Target, an ankyrin repeat domain-containing protein from Alphaproteobacteria: MLSLDDIRWSELQHAYGDASNIPNLLRRLASSPGPKRNHRDAPWFDLWSSLCHQGDVYSASYVAVPHIVKIAGEVKEPIDFSFFQMPAAIEIARLTGHGPDIPAAYADDYHRAIAQLVENVSLHRNEAWDQPMLLSAAAAQAVAKGHIDVAEALLNLDAHWIAKINSFEFD

Starting nanobody (VHH), numbered sequentially along the chain: EVQLVESGGGQVETGGSLRLSCQASGSTFSILSMAWFRQRPGKEREFVATIRLNDGSTTYGSSVKGRFTISRDNAKSTVYLQMNSLKPEDTAVYYCYARMYVGSSWGQGTQVTVSS

Modelled complex:
Amino acid sequence: MLSLDDIRWSELQHAYGDASNIPNLLRRLASSPGPKRNHRDAPWFDLWSSLCHQGDVYSASYVAVPHIVKIAGEVKEPIDFSFFQMPAAIEIARLTGHGPDIPAAYADDYHRAIAQLVENVSLHRNEAWDQPMLLSAAAAQAVAKGHIDVAEALLNLDAHWIAKINSFEFD
Amino acid sequence: EVQLVESGGGQVETGGSLRLSCQASGSTFSILSMAWFRQRPGKEREFVATIRLNDGSTTYGSSVKGRFTISRDNAKSTVYLQMNSLKPEDTAVYYCYARMYVGSSWGQGTQVTVSS
């Protein structure tokens, strides 16, 4: 896993340029992993805007995922839904052609982190989950199990679509 | 969080044209696609058109295909619905919709009235 002190973050890219700012955002995430009251709150706002910009992902996105997954696996307190949703969104984007190939040096760590999402969901299973957290955790399990179409459908759900699906009738 | 504001609604004669706008604000980086829906009097809300922000691909409802065009201006965080050859059946409240990484957002709607 690329160390947060490694200068090679400057060789990775995100939506706004090189990724030299990502290690500090990940350190701030590790110090305050709990659910955020405002989705504009740092560090998640900056992480989402840089790593998952309007459905596009970047080389830095793949290198950040092992760190995000590691933090969620080490914390016993409730965590933010983005700990599940961001890895799921990145994997969906990768497999639907909205990012570069994973740099070979980081591929094994990335794939291990995606597989680890199942264990992280289990670790946090006793928290009171609202709907965004439930859908994010479900989508994370779906990508870890290789069901990208299911993961994407789960992330598309909201109150409107759930009501539409539940009221669907056949003649 | 994403807020959507529609504009450009109004009254127009049969055969006329109207252009709707929807401006997004807030966490606009999180938007994957934007769409227009409409609700005709006494009917359920129905799909009109959608556009994916990262590649510009579009899909239209069958009742509007060939008459309506959805387009985007990513720099202004705005999508448009150009409505041509309007019919009385197009009379509805038109809603802007954004699909995001987490959930979705709806606009308040703008009224379009097509007179005979």

All structures and binding effects here are computed predictions, with no experimental measurements behind them.

## Mutant 1: I31L

The starting design is the first baseline. I31L replaces its CDR1 residue Ile31, which only grazes target Gln54. In the model, the variant behaves as a binder roughly equivalent to the baseline. Leu31 brushes target Gln54 and Gly55, so this position probably has too little contact for branching to matter. Ile31 stays.

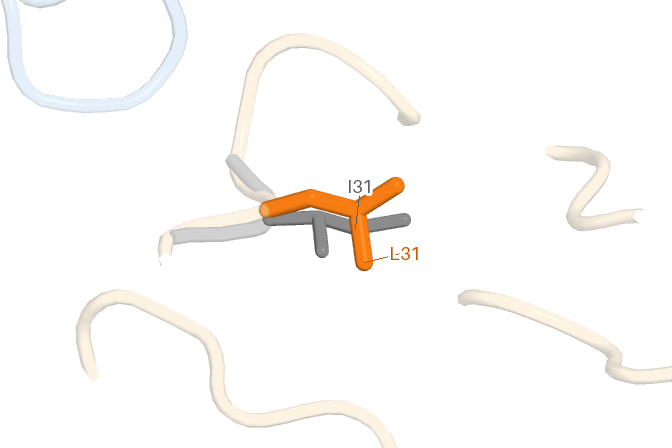
Close-up of I31L, with the old side chain gray and the new one orange; target residues, blue elsewhere, are too distant to be drawn. In every panel, a dashed line is a polar contact in that particular model; the discussion ignores those that don't recur across predictions.

## Mutant 2: Y97K

Y97K replaces CDR3 Tyr97, which lies against target Trp161 and hydrogen-bonds to it. The predicted consequence is weakened binding. Lys97 scarcely reaches the tryptophan, and binder Trp106 loses its contact with target His160. A flexible, charged chain is probably a poor substitute for a ring beside the indole.

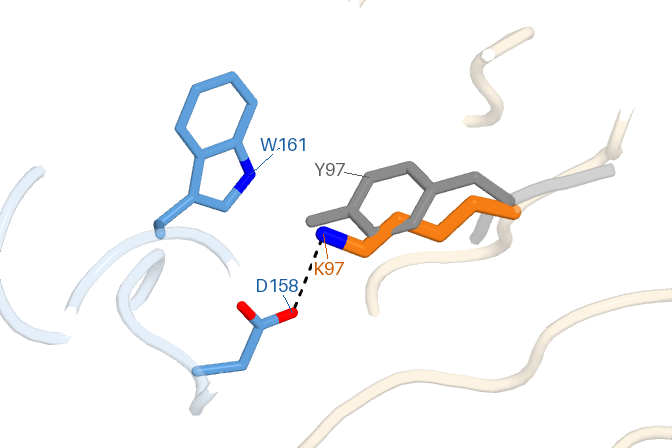
Y97K with target Asp158 and Trp161.

## Mutant 3: Y101D

Y101D changes CDR3 Tyr101, which sits among target Trp48, Cys52, Gly55 and Ala89. Its hydroxyl hydrogen-bonds to the backbone of Cys52 and Gly55, and its own backbone to target Gln85. If tested, this mutant is expected to come out behind the baseline. Asp101 retains only the Trp48 contact, and is likely too short and too charged for this largely nonpolar site.

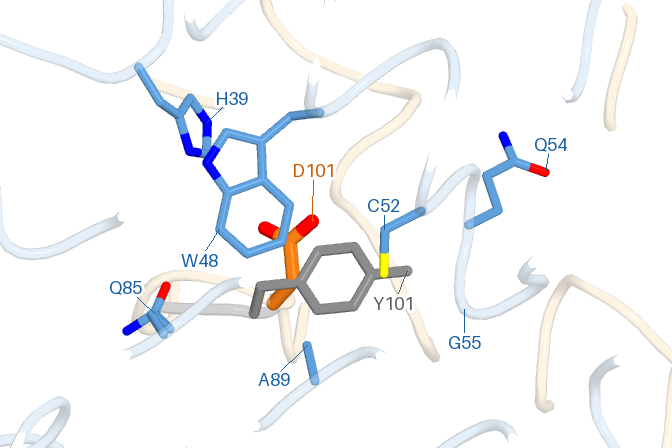
Y101D with target residues including Trp48, Cys52, Gly55, Gln85 and Ala89.

## Mutant 4: Y101L

Y101L puts an aliphatic side chain where the same tyrosine meets target Trp48, Cys52, Gly55 and Ala89. The variant's affinity is estimated to be lower than that of the baseline. Leu101 still contacts Trp48 and Cys52, but the tyrosine's other interactions disappear, as does the hydrogen bond from binder Thr28's backbone to target Gln54. Hydrophobicity alone seems insufficient without the ring's size and reach.

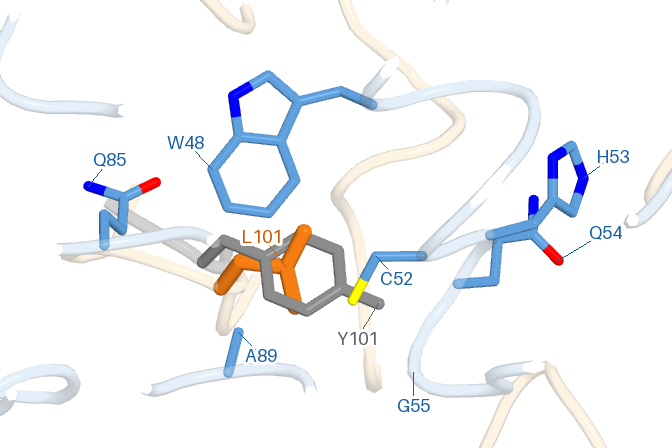
Y101L with target residues including Trp48, Cys52, Gln54, Gly55 and Ala89.

## Mutant 5: R99K

R99K alters CDR3 Arg99, which rests on target Asn156 and hydrogen-bonds to it. When the substitution is introduced, predicted binding improves. Lys99 keeps the packing without the hydrogen bond. The binder also loses the bond from its Tyr101 backbone to target Gln85, and Val102's contact with target Phe81. These losses do not explain the gain. R99K is carried into the baseline.

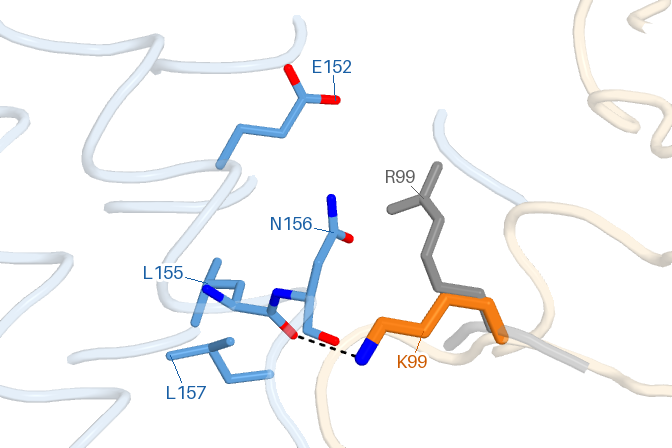
R99K with target Glu152, Leu155, Asn156 and Leu157.

## Mutant 6: S30L

S30L replaces CDR1 Ser30, which has no consistent contact with the target. For this variant, modelled binding improves greatly. Leu30 settles against target His39 and Trp48, and covering these rings with a nonpolar side chain is the likely benefit.

Other contacts rearrange too. Binder Leu53 meets target Gln54, while binder Tyr101 trades its hydroxyl hydrogen bonds for packing against target Gln85 and Leu155, and binder Val102 leaves Gln85. S30L joins R99K in the baseline.

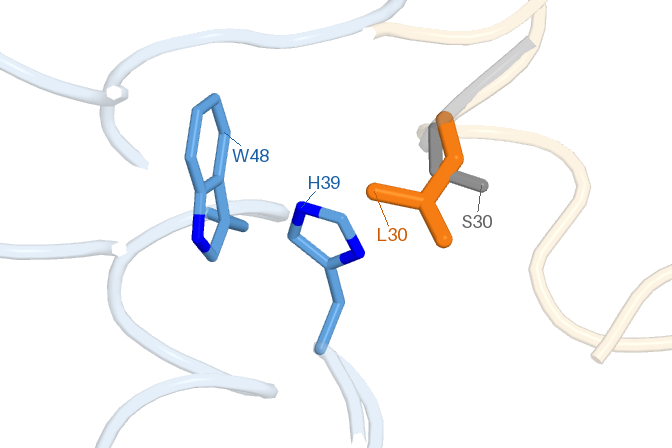
S30L with target His39 and Trp48.

## Mutant 7: S27Y

S27Y enlarges CDR1 Ser27, which lightly touches target Arg40 and Phe45. In the model, the variant behaves as a severely compromised binder. Tyr27 lies against target His39, Arg40 and Phe45 and hydrogen-bonds to Asn38 and the Arg40 backbone. In CDR3, however, Tyr101 loses target Gln85 and Leu155, and Val102 exchanges target Leu135 for Gln85. The added bulk may win local contacts at the cost of unseating CDR3.

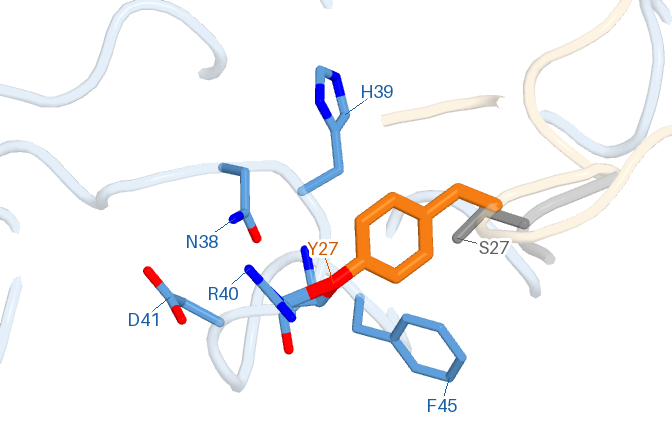
S27Y with target Asn38, His39, Arg40, Asp41 and Phe45.

## Mutant 8: K99N

K99N shortens and neutralizes binder Lys99, which leans on target Asn156. The computed consequence is weakened binding. Asn99 hardly reaches Asn156, and binder Tyr101 comes away from target Trp48 and Cys52. A longer side chain at 99 may help position the loop, although the roles of length and charge cannot be separated here.

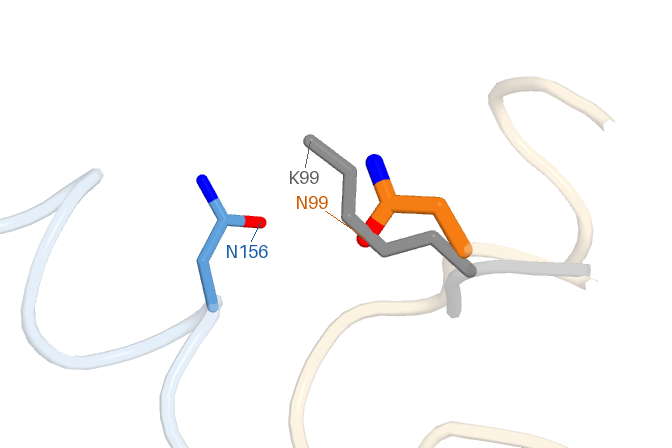
K99N with target Asn156.

## Mutant 9: V102G

V102G removes the side chain of CDR3 Val102. In the current baseline, this residue nestles against target Pro132, Leu135 and Leu155 and shares a backbone hydrogen bond with Leu155. If tested, the mutant is expected to come out far behind the baseline.

Gly102 makes only a backbone hydrogen bond to target Gln85. Among wider changes, binder Tyr97 switches its hydrogen bond from target Trp161 to Asp158, and binder Glu44 loses its salt bridge with target Lys164 and approaches the like-charged Glu169. Losing a hydrophobic anchor apparently lets the whole binder shift.

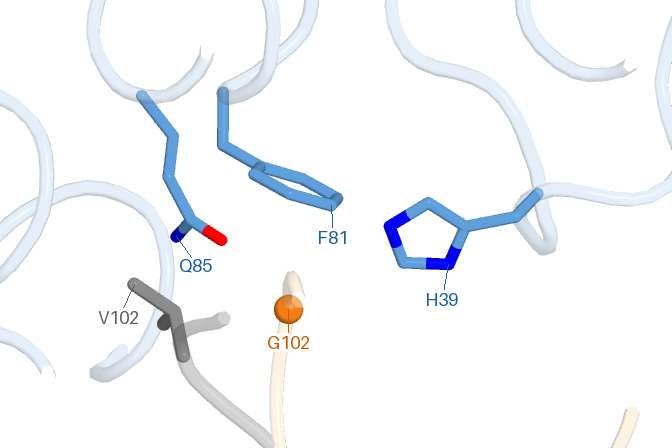
V102G, with the old binder laid onto the new pose, and target His39, Phe81 and Gln85.

## Mutant 10: L32R

L32R puts a charge on CDR1 position 32, where leucine skims target Gln54 and Gly55. The variant's affinity is estimated to be close to that of the baseline. Arg32 contacts Gly55 and hydrogen-bonds to target Asn156, but the cost of ordering and desolvating an arginine may cancel the benefit. Leu32 stays.

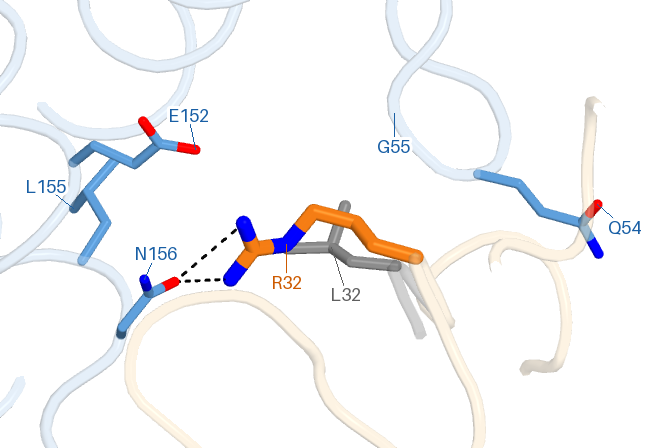
L32R with target Gln54, Gly55, Glu152, Leu155 and Asn156.

## Mutant 11: G103Y

G103Y adds a ring at CDR3 Gly103, which has only glancing contact with target Leu157 and Asp158. When it is introduced, predicted binding improves. Tyr103 reaches target His39, already a partner of binder Leu30. The gain may come from this packing or from a less flexible loop. The baseline becomes S30L/R99K/G103Y.

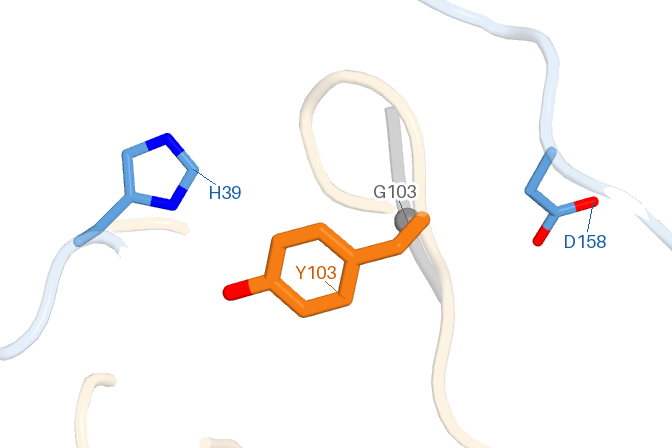
G103Y with target His39 and Asp158.

## Mutant 12: L53H

L53H replaces CDR2 Leu53, which rests against target Gln54. For this variant, binding is predicted to deteriorate. His53 keeps that contact, but neighboring binder Asn54 loses its hydrogen bond to the target Gln54 backbone, along with its bond and packing with target Asp56. The rigid, more polar imidazole may disturb how CDR2 sits.

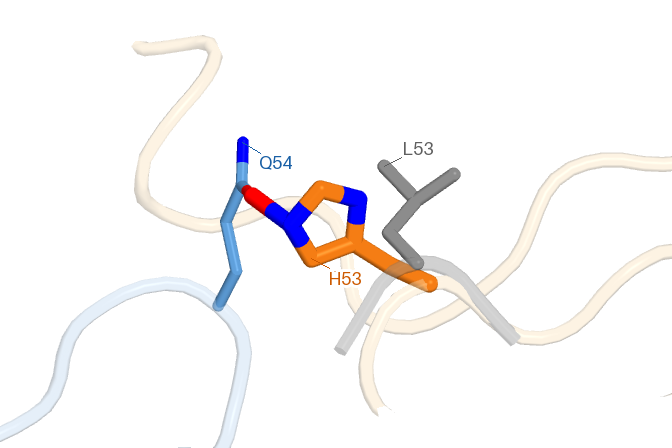
L53H with target Gln54.

## Mutant 13: V102G beside Tyr103

V102G is now made in the baseline containing Tyr103, where binder Val102 still contacts target Pro132, Leu135 and Leu155. The modelled variant behaves as a compromised binder. Gly102 preserves the backbone hydrogen bond with Leu155, but the valine's packing is gone and binder Tyr103 leaves target His39. This suggests that the side chain matters even when the backbone bond survives.

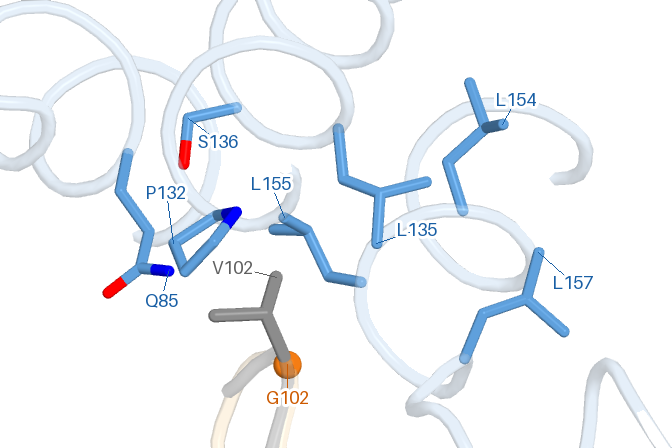
V102G with target residues including Pro132, Leu135 and Leu155.

## Mutant 14: V102D

V102D places a carboxylate where binder Val102 meets target Pro132, Leu135 and Leu155. The predicted consequence is weakened binding. Asp102 hydrogen-bonds to target Gln85 but gives up the nonpolar contacts and the backbone bond with Leu155. Binder Asn54 also loses its hold on target Gln54 and Asp56. A charge is probably too costly to bury in this hydrophobic patch.

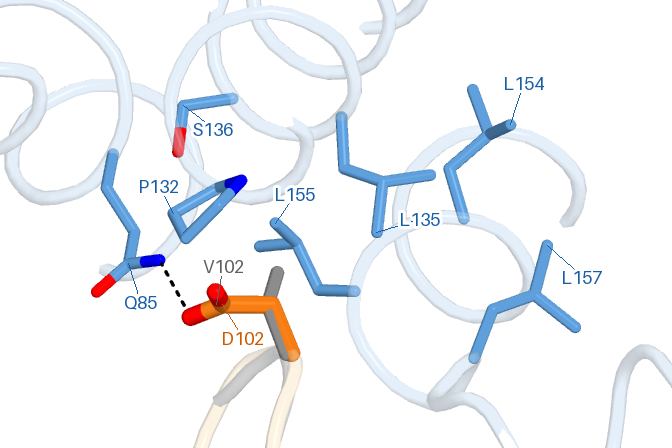
V102D with target residues including Gln85, Pro132, Leu135 and Leu155.

## Mutant 15: Y97D

Y97D swaps binder Tyr97, still packed against and hydrogen-bonded to target Trp161, for a short acid. If tested, it is expected to fall behind the baseline. Asp97 makes no lasting target contact. New contacts from binder Lys99 to the target Asn156 backbone and from binder Tyr103 to target Pro132 apparently do not compensate. As with Y97K, the likely cause is the lost pairing with Trp161.

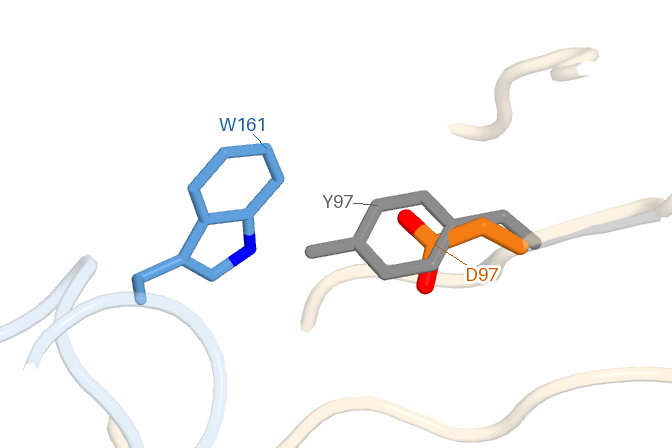
Y97D with target Trp161.

## Mutant 16: N54D

N54D changes CDR2 Asn54, which lies against target Asp56 and His98 and hydrogen-bonds to both and to the target Gln54 backbone. The variant's affinity is estimated to be lower than that of the baseline. Asp54 keeps only the His98 bond, and binder Asp55 loses its contact with that histidine. Since the shape hardly changes, the likely causes are repulsion from nearby Asp56 and loss of the amide's hydrogen-bond donor.

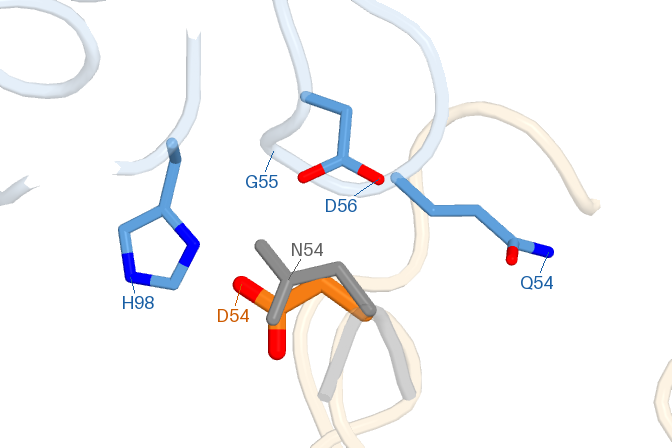
N54D with target Gln54, Gly55, Asp56 and His98.

## Mutant 17: V102T

V102T exchanges a methyl for a hydroxyl in binder Val102, which sits against target Pro132, Leu135 and Leu155. For this variant, predicted binding persists essentially unchanged. Thr102 keeps both leucine contacts and the backbone bond with Leu155, and adds a hydrogen bond to target Gln85. The Pro132 contact lapses, as does binder Tyr103's contact with target His39. Threonine's valine-like shape probably preserves enough of the fit. Val102 stays.

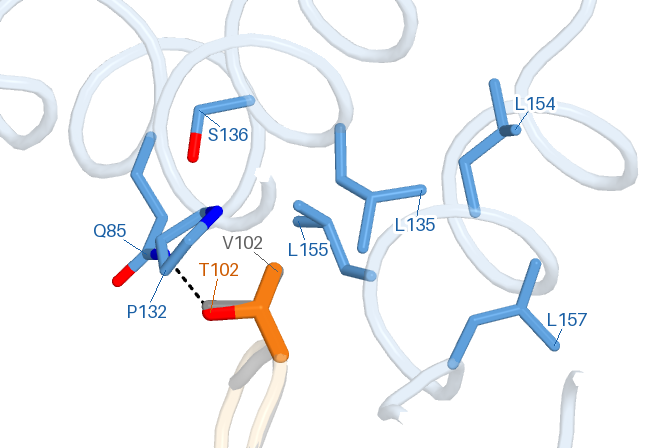
V102T with target residues including Gln85, Pro132, Leu135 and Leu155.

## Final design

The best design overall is S30L/R99K/G103Y. It is predicted to bind far better than the starting nanobody, with a confidently modelled interface.

Final sequence: EVQLVESGGGQVETGGSLRLSCQASGSTFLILSMAWFRQRPGKEREFVATIRLNDGSTTYGSSVKGRFTISRDNAKSTVYLQMNSLKPEDTAVYYCYAKMYVYSSWGQGTQVTVSS

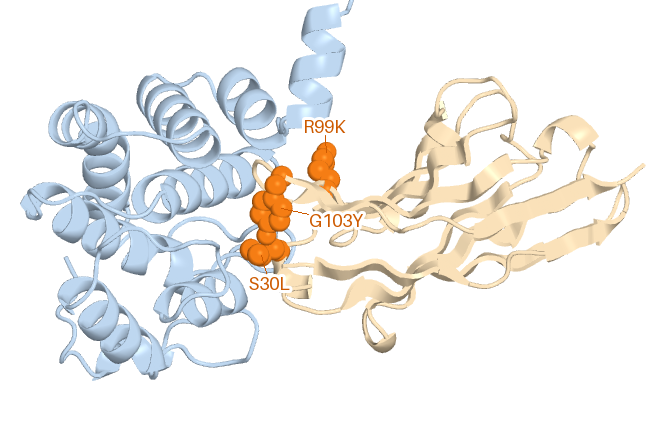
The whole final complex, with the target pale blue, the binder pale orange and the side chains that differ from the start as orange spheres.

## What this target wants from a binder

The predictions favor aromatic and nonpolar packing from CDR1 and CDR3. Binder Phe29, never varied, joins Leu30 and Tyr101 around target Trp48, and leucine at 30 brings the largest predicted gain. Tyrosine is preferred over the alternatives tried at 101 and at 97, opposite target Trp161. Position 102 suits a small, branched, uncharged residue, valine or threonine, against target Leu135 and Leu155.

Lysine is favored at binder position 99, beside target Asn156. Tyrosine is favored over glycine at 103, although V102T suggests that its contact with target His39 is dispensable. In CDR2, the models prefer Leu53 followed by a neutral amide at 54 that can hydrogen-bond to target Asp56 and His98.

The predictions argue against aspartate at binder positions 54, 97, 101 and 102, against trimming the CDR3 anchors, and against tyrosine at 27, where extra local contacts come with losses elsewhere in the interface.